The target is a NIPSNAP protein from Pseudomonadota. The site of interest is a helical face, rich in alanine and aromatic residues, together with the strand beside it.

The target's sequence is: MSNSLWIHYARPRPHWYRLSETERREKQARWDQLAKQAIQAGAARIGVYHIRGQHDFQTVELWHFPDAEAAFAHWANLTAAAYNEWFAFSNNIGLPLENSAYEHAGS

The starting design, a 78-residue helical minibinder, is: SADPAAVRDAREAARLFDEFIASPSFRRYSPGLQEDYRKYRAGARRFARTGRPADPYEPDAPKQQVGMLRIVLEEQAQ

Co-folded model of the target and the binder:
């Protein structure tokens, strides 16, 4: 099994800004609990960043998951907790390139 | 109103969900997670059939689902 890179881009939807700070904090606490659960199950959150150089998203999270299946479950759990109602997002999955046959077979 | 590429992605996602849900690994998920994945398959099928996103908050979900499902299924085959 390879250690999978999960890249989670996000931007709040316009109606997110209509919530009170208390309401936003409460919703964020639920998703933070899901992140904690994923970490306790073996994921590692490398970091959370503001991004520039494109205009579709404001933030990116970089994670390692034990495998893509674990990352997919985390995505499903976020959606079940209504994350997609408040945030536009895009998820990418990366696999280690160094396991390529020609990179390791004879160089 | 339907984007032909998005409809093609939804059709492919539905096909890949069929394989994923039929896999031996799927039976080991919690009942809640199993239900969530079945709902996503139903959404992809509906999008493929109607040309309209099943979830108005995730209109681009099929493209991402195809990418993710291909990798997950490849992992399970190893």
């Amino acid at each position: 099994m390879s250690n999978s890179l999960w890249i989670h881009y996000a931007r709040p939807r316009p109606h997110w800004y209509r919530l009170s700070e208390t309401e936003r904090r409460e919703k964020q606490a639920r998703w933070d609990q899901l992140a904690k659960q994923a970490i306790q199950a073996g994921a590692a959150r490398i970091g959370v960043y503001h991004i520039r150089g494109q205009h579709d998203f404001q933030t990116v999270e970089l994670w390692h998951f034990p495998d893509a299946e674990a990352a997919f479950a985390h995505w499903a759990n976020l959606t079940a907790a209504a994350y997609n109602e408040w945030f536009a997002f895009s998820n990418n999955i990366g696999l280690p390139l160094e396991n390529s046959a020609y990179e390791h077979a004879g160089s | 109103s339907a984007d032909p590429a998005a409809v093609r992605d939804a059709r492919e996602a539905a096909r890949l969900f069929d394989e994923f849900i039929a896999s031996p690994s799927f039976r080991r998920y919690s009942p809640g997670l199993q239900e969530d994945y079945r709902k996503y398959r139903a959404g992809a099928r509906r999008f493929a059939r109607t040309g309209r996103p099943a979830d108005p908050y995730e209109p681009d979900a099929p493209k991402q689902q195809v990418g993710m499902l291909r990798i997950v299924l490849e992992e399970q085959a190893q």

The target's helix presents Phe72, Trp75 and Ala76, with the acidic Asp67 and Glu69 at one end, while the strand carries Phe89, Ser90, Asn91 and Ile93. All structures and binding outcomes here are computed predictions, not measurements. Each mutant is built on the current lead, initially the starting design.

E75T shortens a glutamate in the binder's helix 4 that lies against target Asp67 and Ala68 and hydrogen-bonds to the backbone of Ala68 and Glu69. Set against the current lead, the mutant is predicted to be a weaker binder. Thr75 keeps no stable contact, so the glutamate's hydrogen bonds apparently outweigh the cost of sitting near acidic residues.

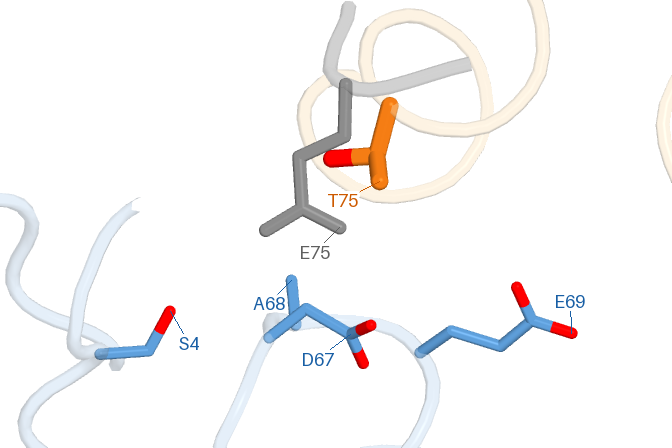
E75T near target Asp67, Ala68 and Glu69, with the old side chain in gray, the new one in orange and target residues in blue. Only one of the repeated predictions is pictured each time, with dashes for its possible hydrogen bonds; the discussion ignores those that don't recur across predictions.

Q64M alters a helix 4 glutamine that rests on target Trp75 and Ser90 and hydrogen-bonds to the backbone of Asn91. The predicted affinity holds steady, and the lead is unchanged. Met64 keeps the packing without the hydrogen bond; new contacts elsewhere, such as binder Tyr57 with target His15, may compensate.

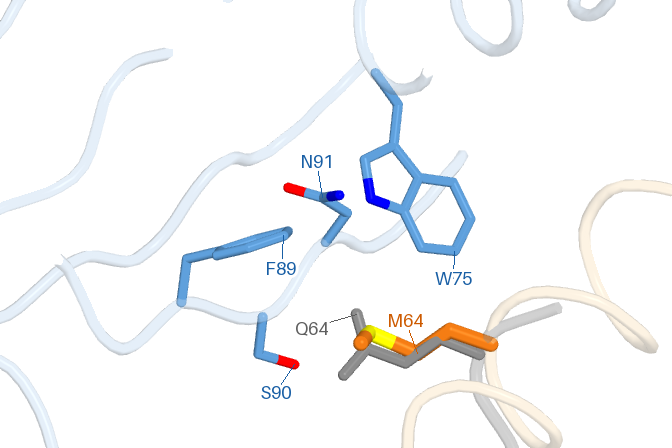
Q64M beside target Trp75, Ser90 and Asn91.

L33F, E58Q and A61G come together. Binder Leu33, in helix 3, grazes target Ala73, Ala76 and Asn77; Glu58, in a loop, leans on target Asn84 and Phe89; and Ala61, in helix 4, makes no lasting contact. The trio renders the binder far less potent in the prediction, with no reliable placement on the target. A bulky ring or a helix-loosening glycine could be responsible, but their effects cannot be separated.

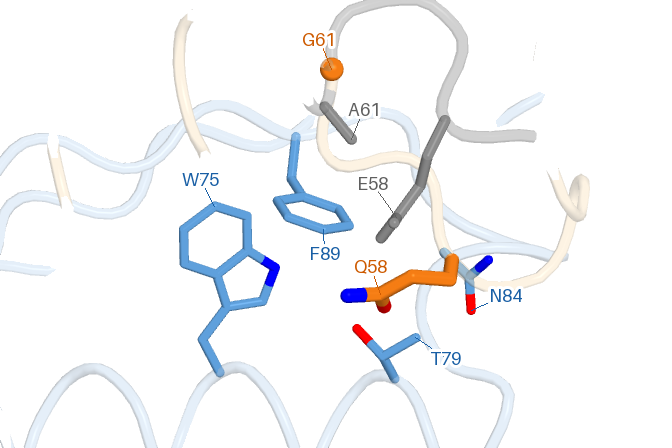
E58Q and A61G overlaid on the earlier pose, near target Trp75, Asn84 and Phe89.

The next mutant combines Y29L, Q64R and M68A. The binder's loop residue Tyr29 hydrogen-bonds to target Glu69, Gln64 reaches the target's strand, and Met68 in helix 4 nestles against target Phe72, Trp75 and Ile93. This mutant should bind far less tightly than the current lead, and no convincing complex emerges. Losing a hydrogen bond and a nonpolar anchor while adding a charge plausibly costs too much.

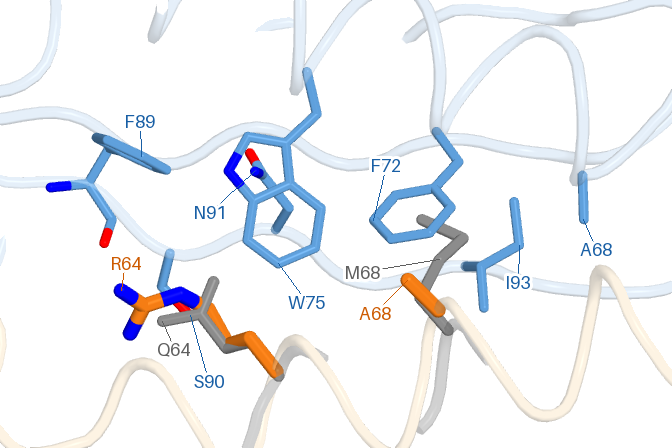
M68A and Q64R overlaid on the earlier pose, near target Phe72, Trp75, Asn91 and Ile93.

F17Q puts an amide in place of the helix 1 ring that touches target Phe72. It presumably makes the binder far inferior to the current lead. The binding mode becomes uncertain, suggesting that the ring matters for covering Phe72, for holding the binder's helices together, or both.

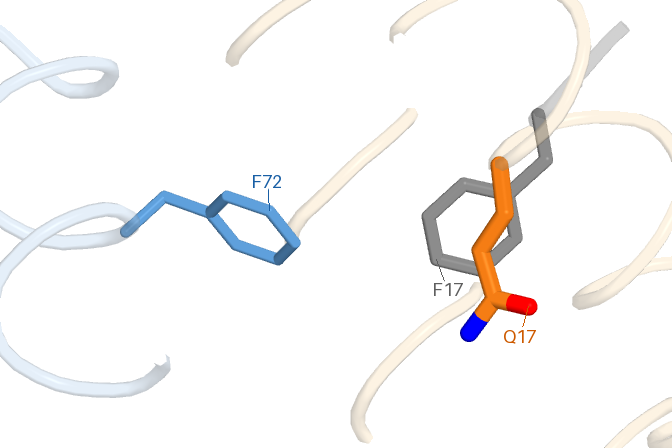
F17Q next to target Phe72.

F17E replaces that same ring against target Phe72 with a carboxylate. On the prediction, I'd call it a loser by a wide margin, again without a dependable pose. Since neutral and charged replacements fare alike, the loss of the large hydrophobic group is the likelier cause than charge.

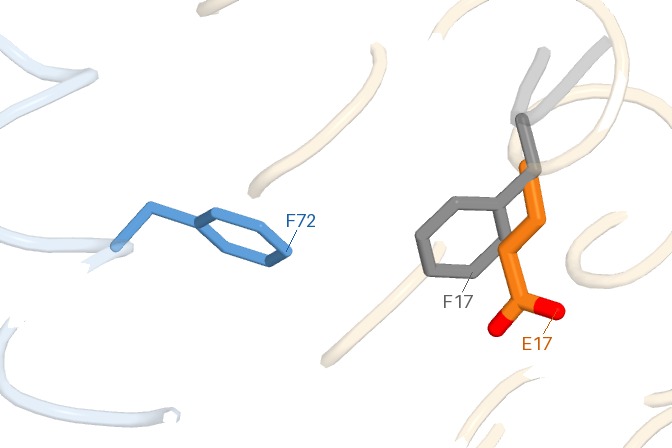
F17E next to target Phe72.

Y29R, Y37L and E58K change the binder's contacts with target Glu69 (Tyr29) and with Asn84 and Phe89 (Glu58), along with Tyr37 in helix 3, which lies over target Phe72 and Ala76 and hydrogen-bonds to the backbone of Ala73. Compared with the current lead, this is a much weaker binder in the model and finds no clear docking position. Removing both tyrosines may be the problem, although the charge reversal could also contribute.

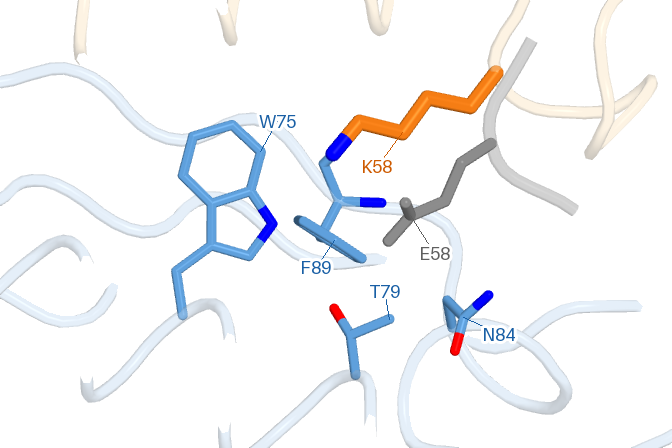
E58K overlaid on the earlier pose, near target Asn84 and Phe89.

Another mutant carries F20V, Y40F and E75F. Binder Phe20, in helix 1, touches target Phe72; Tyr40, in helix 3, contacts target Ala76 and Thr79 and hydrogen-bonds to the Ala76 backbone; and Glu75 bonds to the start of the target's helix. The predicted affinity declines sharply, and the complex is no longer well defined. This result alone cannot say which mutation is at fault.

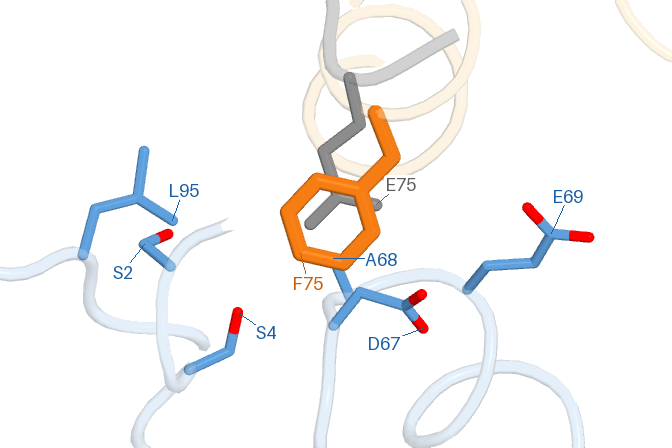
E75F overlaid on the earlier pose, near target Asp67, Ala68 and Glu69.

Y40F by itself removes only the hydroxyl that bonds to the backbone of target Ala76. It renders the binder far more potent in the prediction, and the mutant becomes the current lead. Phe40 now reaches target Phe72 and Trp75 as well as Ala76 and Thr79, and binder Leu33 settles onto target Ala73. Freed from its hydrogen bond, the ring probably fits more snugly into this nonpolar patch. A useful mutation can thus hide within a poor combination.

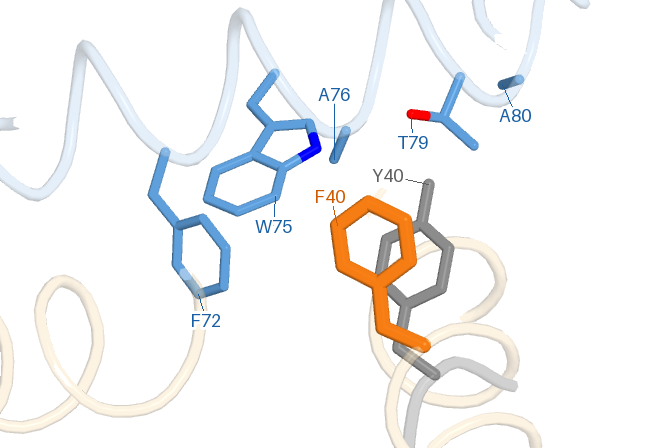
Y40F among target Phe72, Trp75, Ala76 and Thr79.

F20Y, M68F and E75R are then applied together. They alter binder Phe20 against target Phe72, Met68 against the patch around target Trp75 and Ile93, and Glu75 near target Asp67. The mutant should bind much less tightly than the current lead, and its position on the target is unresolved. Arginine might seem suited to acidic neighbors, but it cannot accept the backbone hydrogen bonds as glutamate does; the enlarged side chains are also suspects.

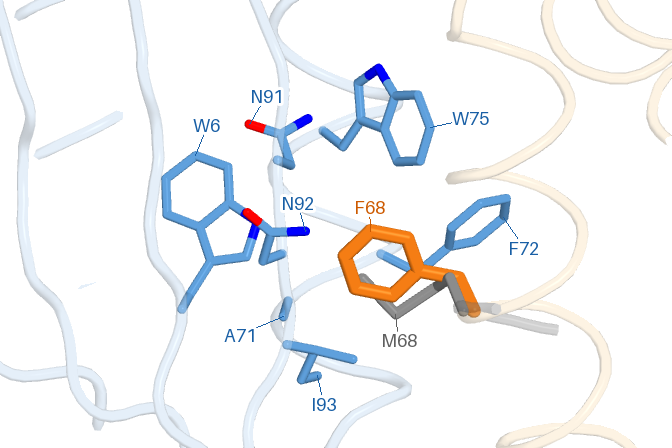
M68F among target Trp6, Phe72, Trp75 and Ile93.

M68F alone swaps a ring for the methionine that contacts target Ala68, Ala71, Phe72, Trp75 and Ile93. It presumably leaves the binder on par with the current lead, which is retained. Phe68 extends to target Trp6, Asn91 and Asn92 but leaves Ala68, while binder Val72 loses target Phe72. The gains and losses seem to cancel.

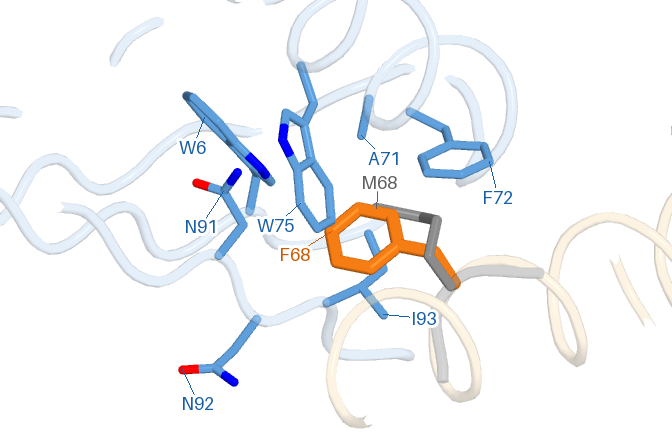
M68F among target Trp6, Ala71, Phe72, Trp75 and Ile93.

F20Y alone adds a hydroxyl to a binder ring that rests on target Phe72. I'd call it a heavy loser for predicted binding. Tyr20 turns to hydrogen-bond with target Glu69, while binder Phe40 loses target Phe72 and Trp75, and Leu33 loses target Ala73. The new bond appears to come at the expense of the nonpolar fit, and this mutation could by itself explain the preceding triple mutant's result.

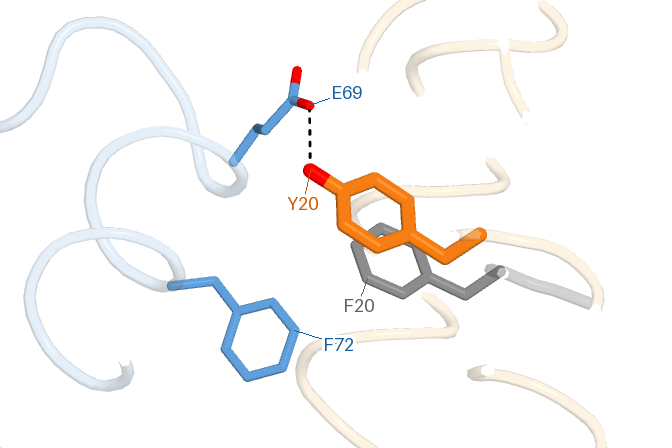
F20Y beside target Glu69 and Phe72.

E58V, M68F and V72I change binder Glu58 on target Phe89, Met68 in the central patch, and Val72, which sits in helix 4 against target Ala68, Glu69 and Phe72. The mutant is predicted to be a stronger binder and takes over as the current lead. Val58 and Ile72 keep their predecessors' partners, and Phe68 again reaches target Trp6. Binder Tyr57 gains target Ala88 but leaves Arg13, Phe20 leaves target Phe72, and Asp55 loses its bond to target Asn84. Valine may suit the Phe89 ring, and isoleucine may preserve the Phe72 contact that valine lost beside Phe68, but no single mutation can take the credit.

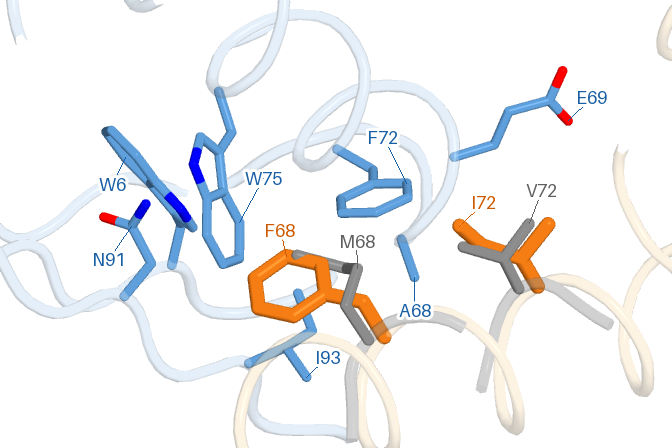
M68F and V72I near target Trp6, Ala68, Glu69, Phe72 and Trp75.

D36A trims a helix 3 aspartate that only brushes target Ala76 and Ala80. The predicted affinity improves, making this the current lead. Ala36 sits against target Ala76, where a methyl group likely suits the nonpolar surface better than a carboxylate. Elsewhere, binder Gln65 gains target Phe72 and Tyr57 returns to target Arg13, although Asp55 gives up a salt bridge to that arginine.

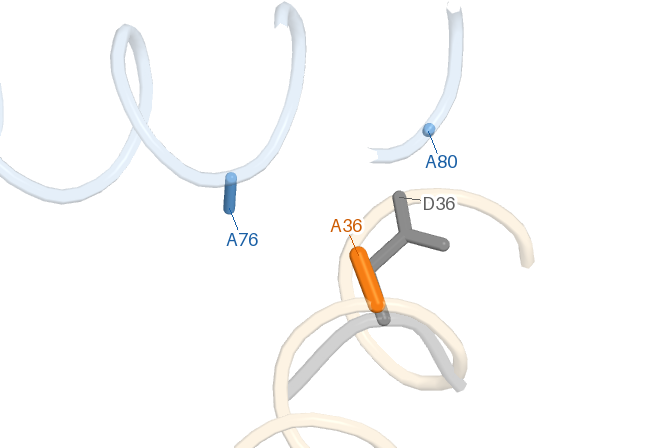
D36A facing target Ala76 and Ala80.

Q64S shortens the binder glutamine, which now touches target Trp75 and hydrogen-bonds to Ser90 and the Asn91 backbone. It renders the binder neither more nor less potent in the prediction, so the lead stands. Ser64 retains Trp75 and the backbone bond, while binder Asp60 picks up a hydrogen bond to target Ser90, perhaps making up the difference.

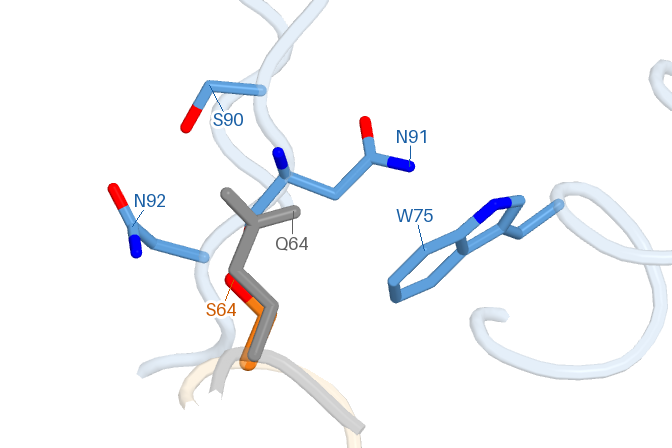
Q64S beside target Trp75, Ser90 and Asn91.

L69M exchanges a helix 4 leucine on target Phe72 for a more flexible side chain. The mutant should bind less tightly than the current lead. Met69 still touches Phe72, but binder Leu33 shifts from target Ala73 to Ala76 and Asn77, and binder Glu75 approaches the like-charged target Asp67. These shifts do not clearly explain the loss; branched leucine may simply fit better.

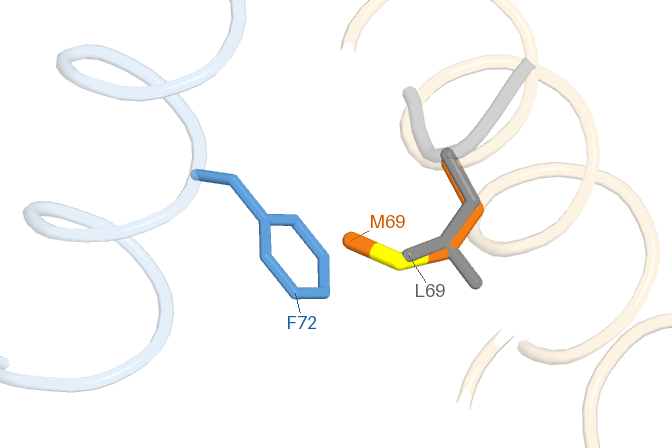
L69M next to target Phe72.

I71L moves the branch point of a helix 4 side chain lying on target Ala68, Ile93 and Leu95. It presumably leaves the binder on par with the current lead and is not adopted. Leu71 keeps the same partners, so this patch seems to accept either shape.

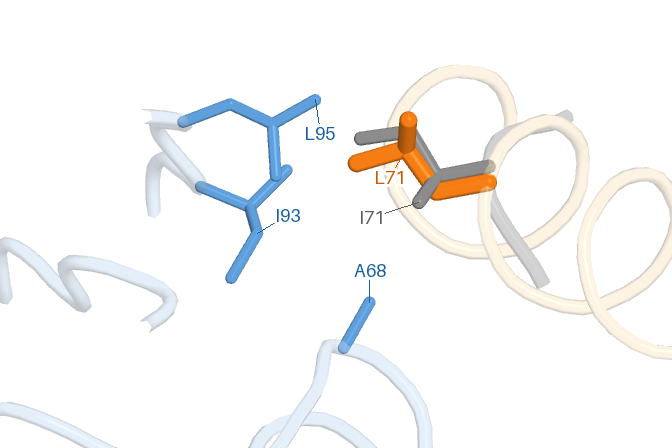
I71L among target Ala68, Ile93 and Leu95.

The best design overall carries D36A, Y40F, E58V, M68F and V72I. It is predicted to bind far better than the starting design, with a confidently modelled interface.

Its sequence is: SADPAAVRDAREAARLFDEFIASPSFRRYSPGLQEAYRKFRAGARRFARTGRPADPYVPDAPKQQVGFLRIILEEQAQ

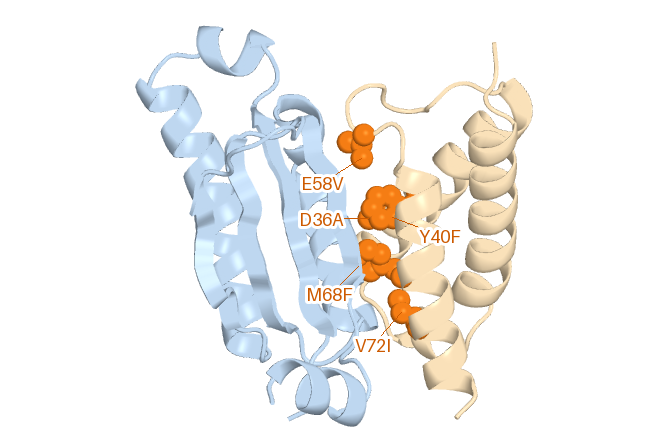
The final complex, with the target in pale blue, the binder in pale orange and the side chains that differ from the start as orange spheres.

For this target, the predictions favor a close hydrophobic fit around its Phe72, Trp75 and Ala76. On the binder, that means phenylalanine at 17 and 40, leucine at 69, a small nonpolar residue at 36, and methionine or phenylalanine at 68. Isoleucine or leucine at 71 covers target Ile93 and Leu95, while Val58 and Ile72 are favored as a set with Phe68. Binder Tyr29 and Tyr37 supply hydrogen bonds to target Glu69 and the Ala73 backbone, though neither is tested alone, and Tyr57 pairs its backbone with that of target Phe89. Position 64 tolerates glutamine, methionine or serine.

The predictions disfavor polar residues at binder position 17, a ring hydroxyl at 20 or 40, aspartate at 36 and methionine at 69. Threonine at 75 also fares worse than glutamate, although Glu75 is not among the final design's steady contacts. Around the target's aromatic center, an extra hydrogen bond appears to be worth less than the nonpolar packing it disturbs.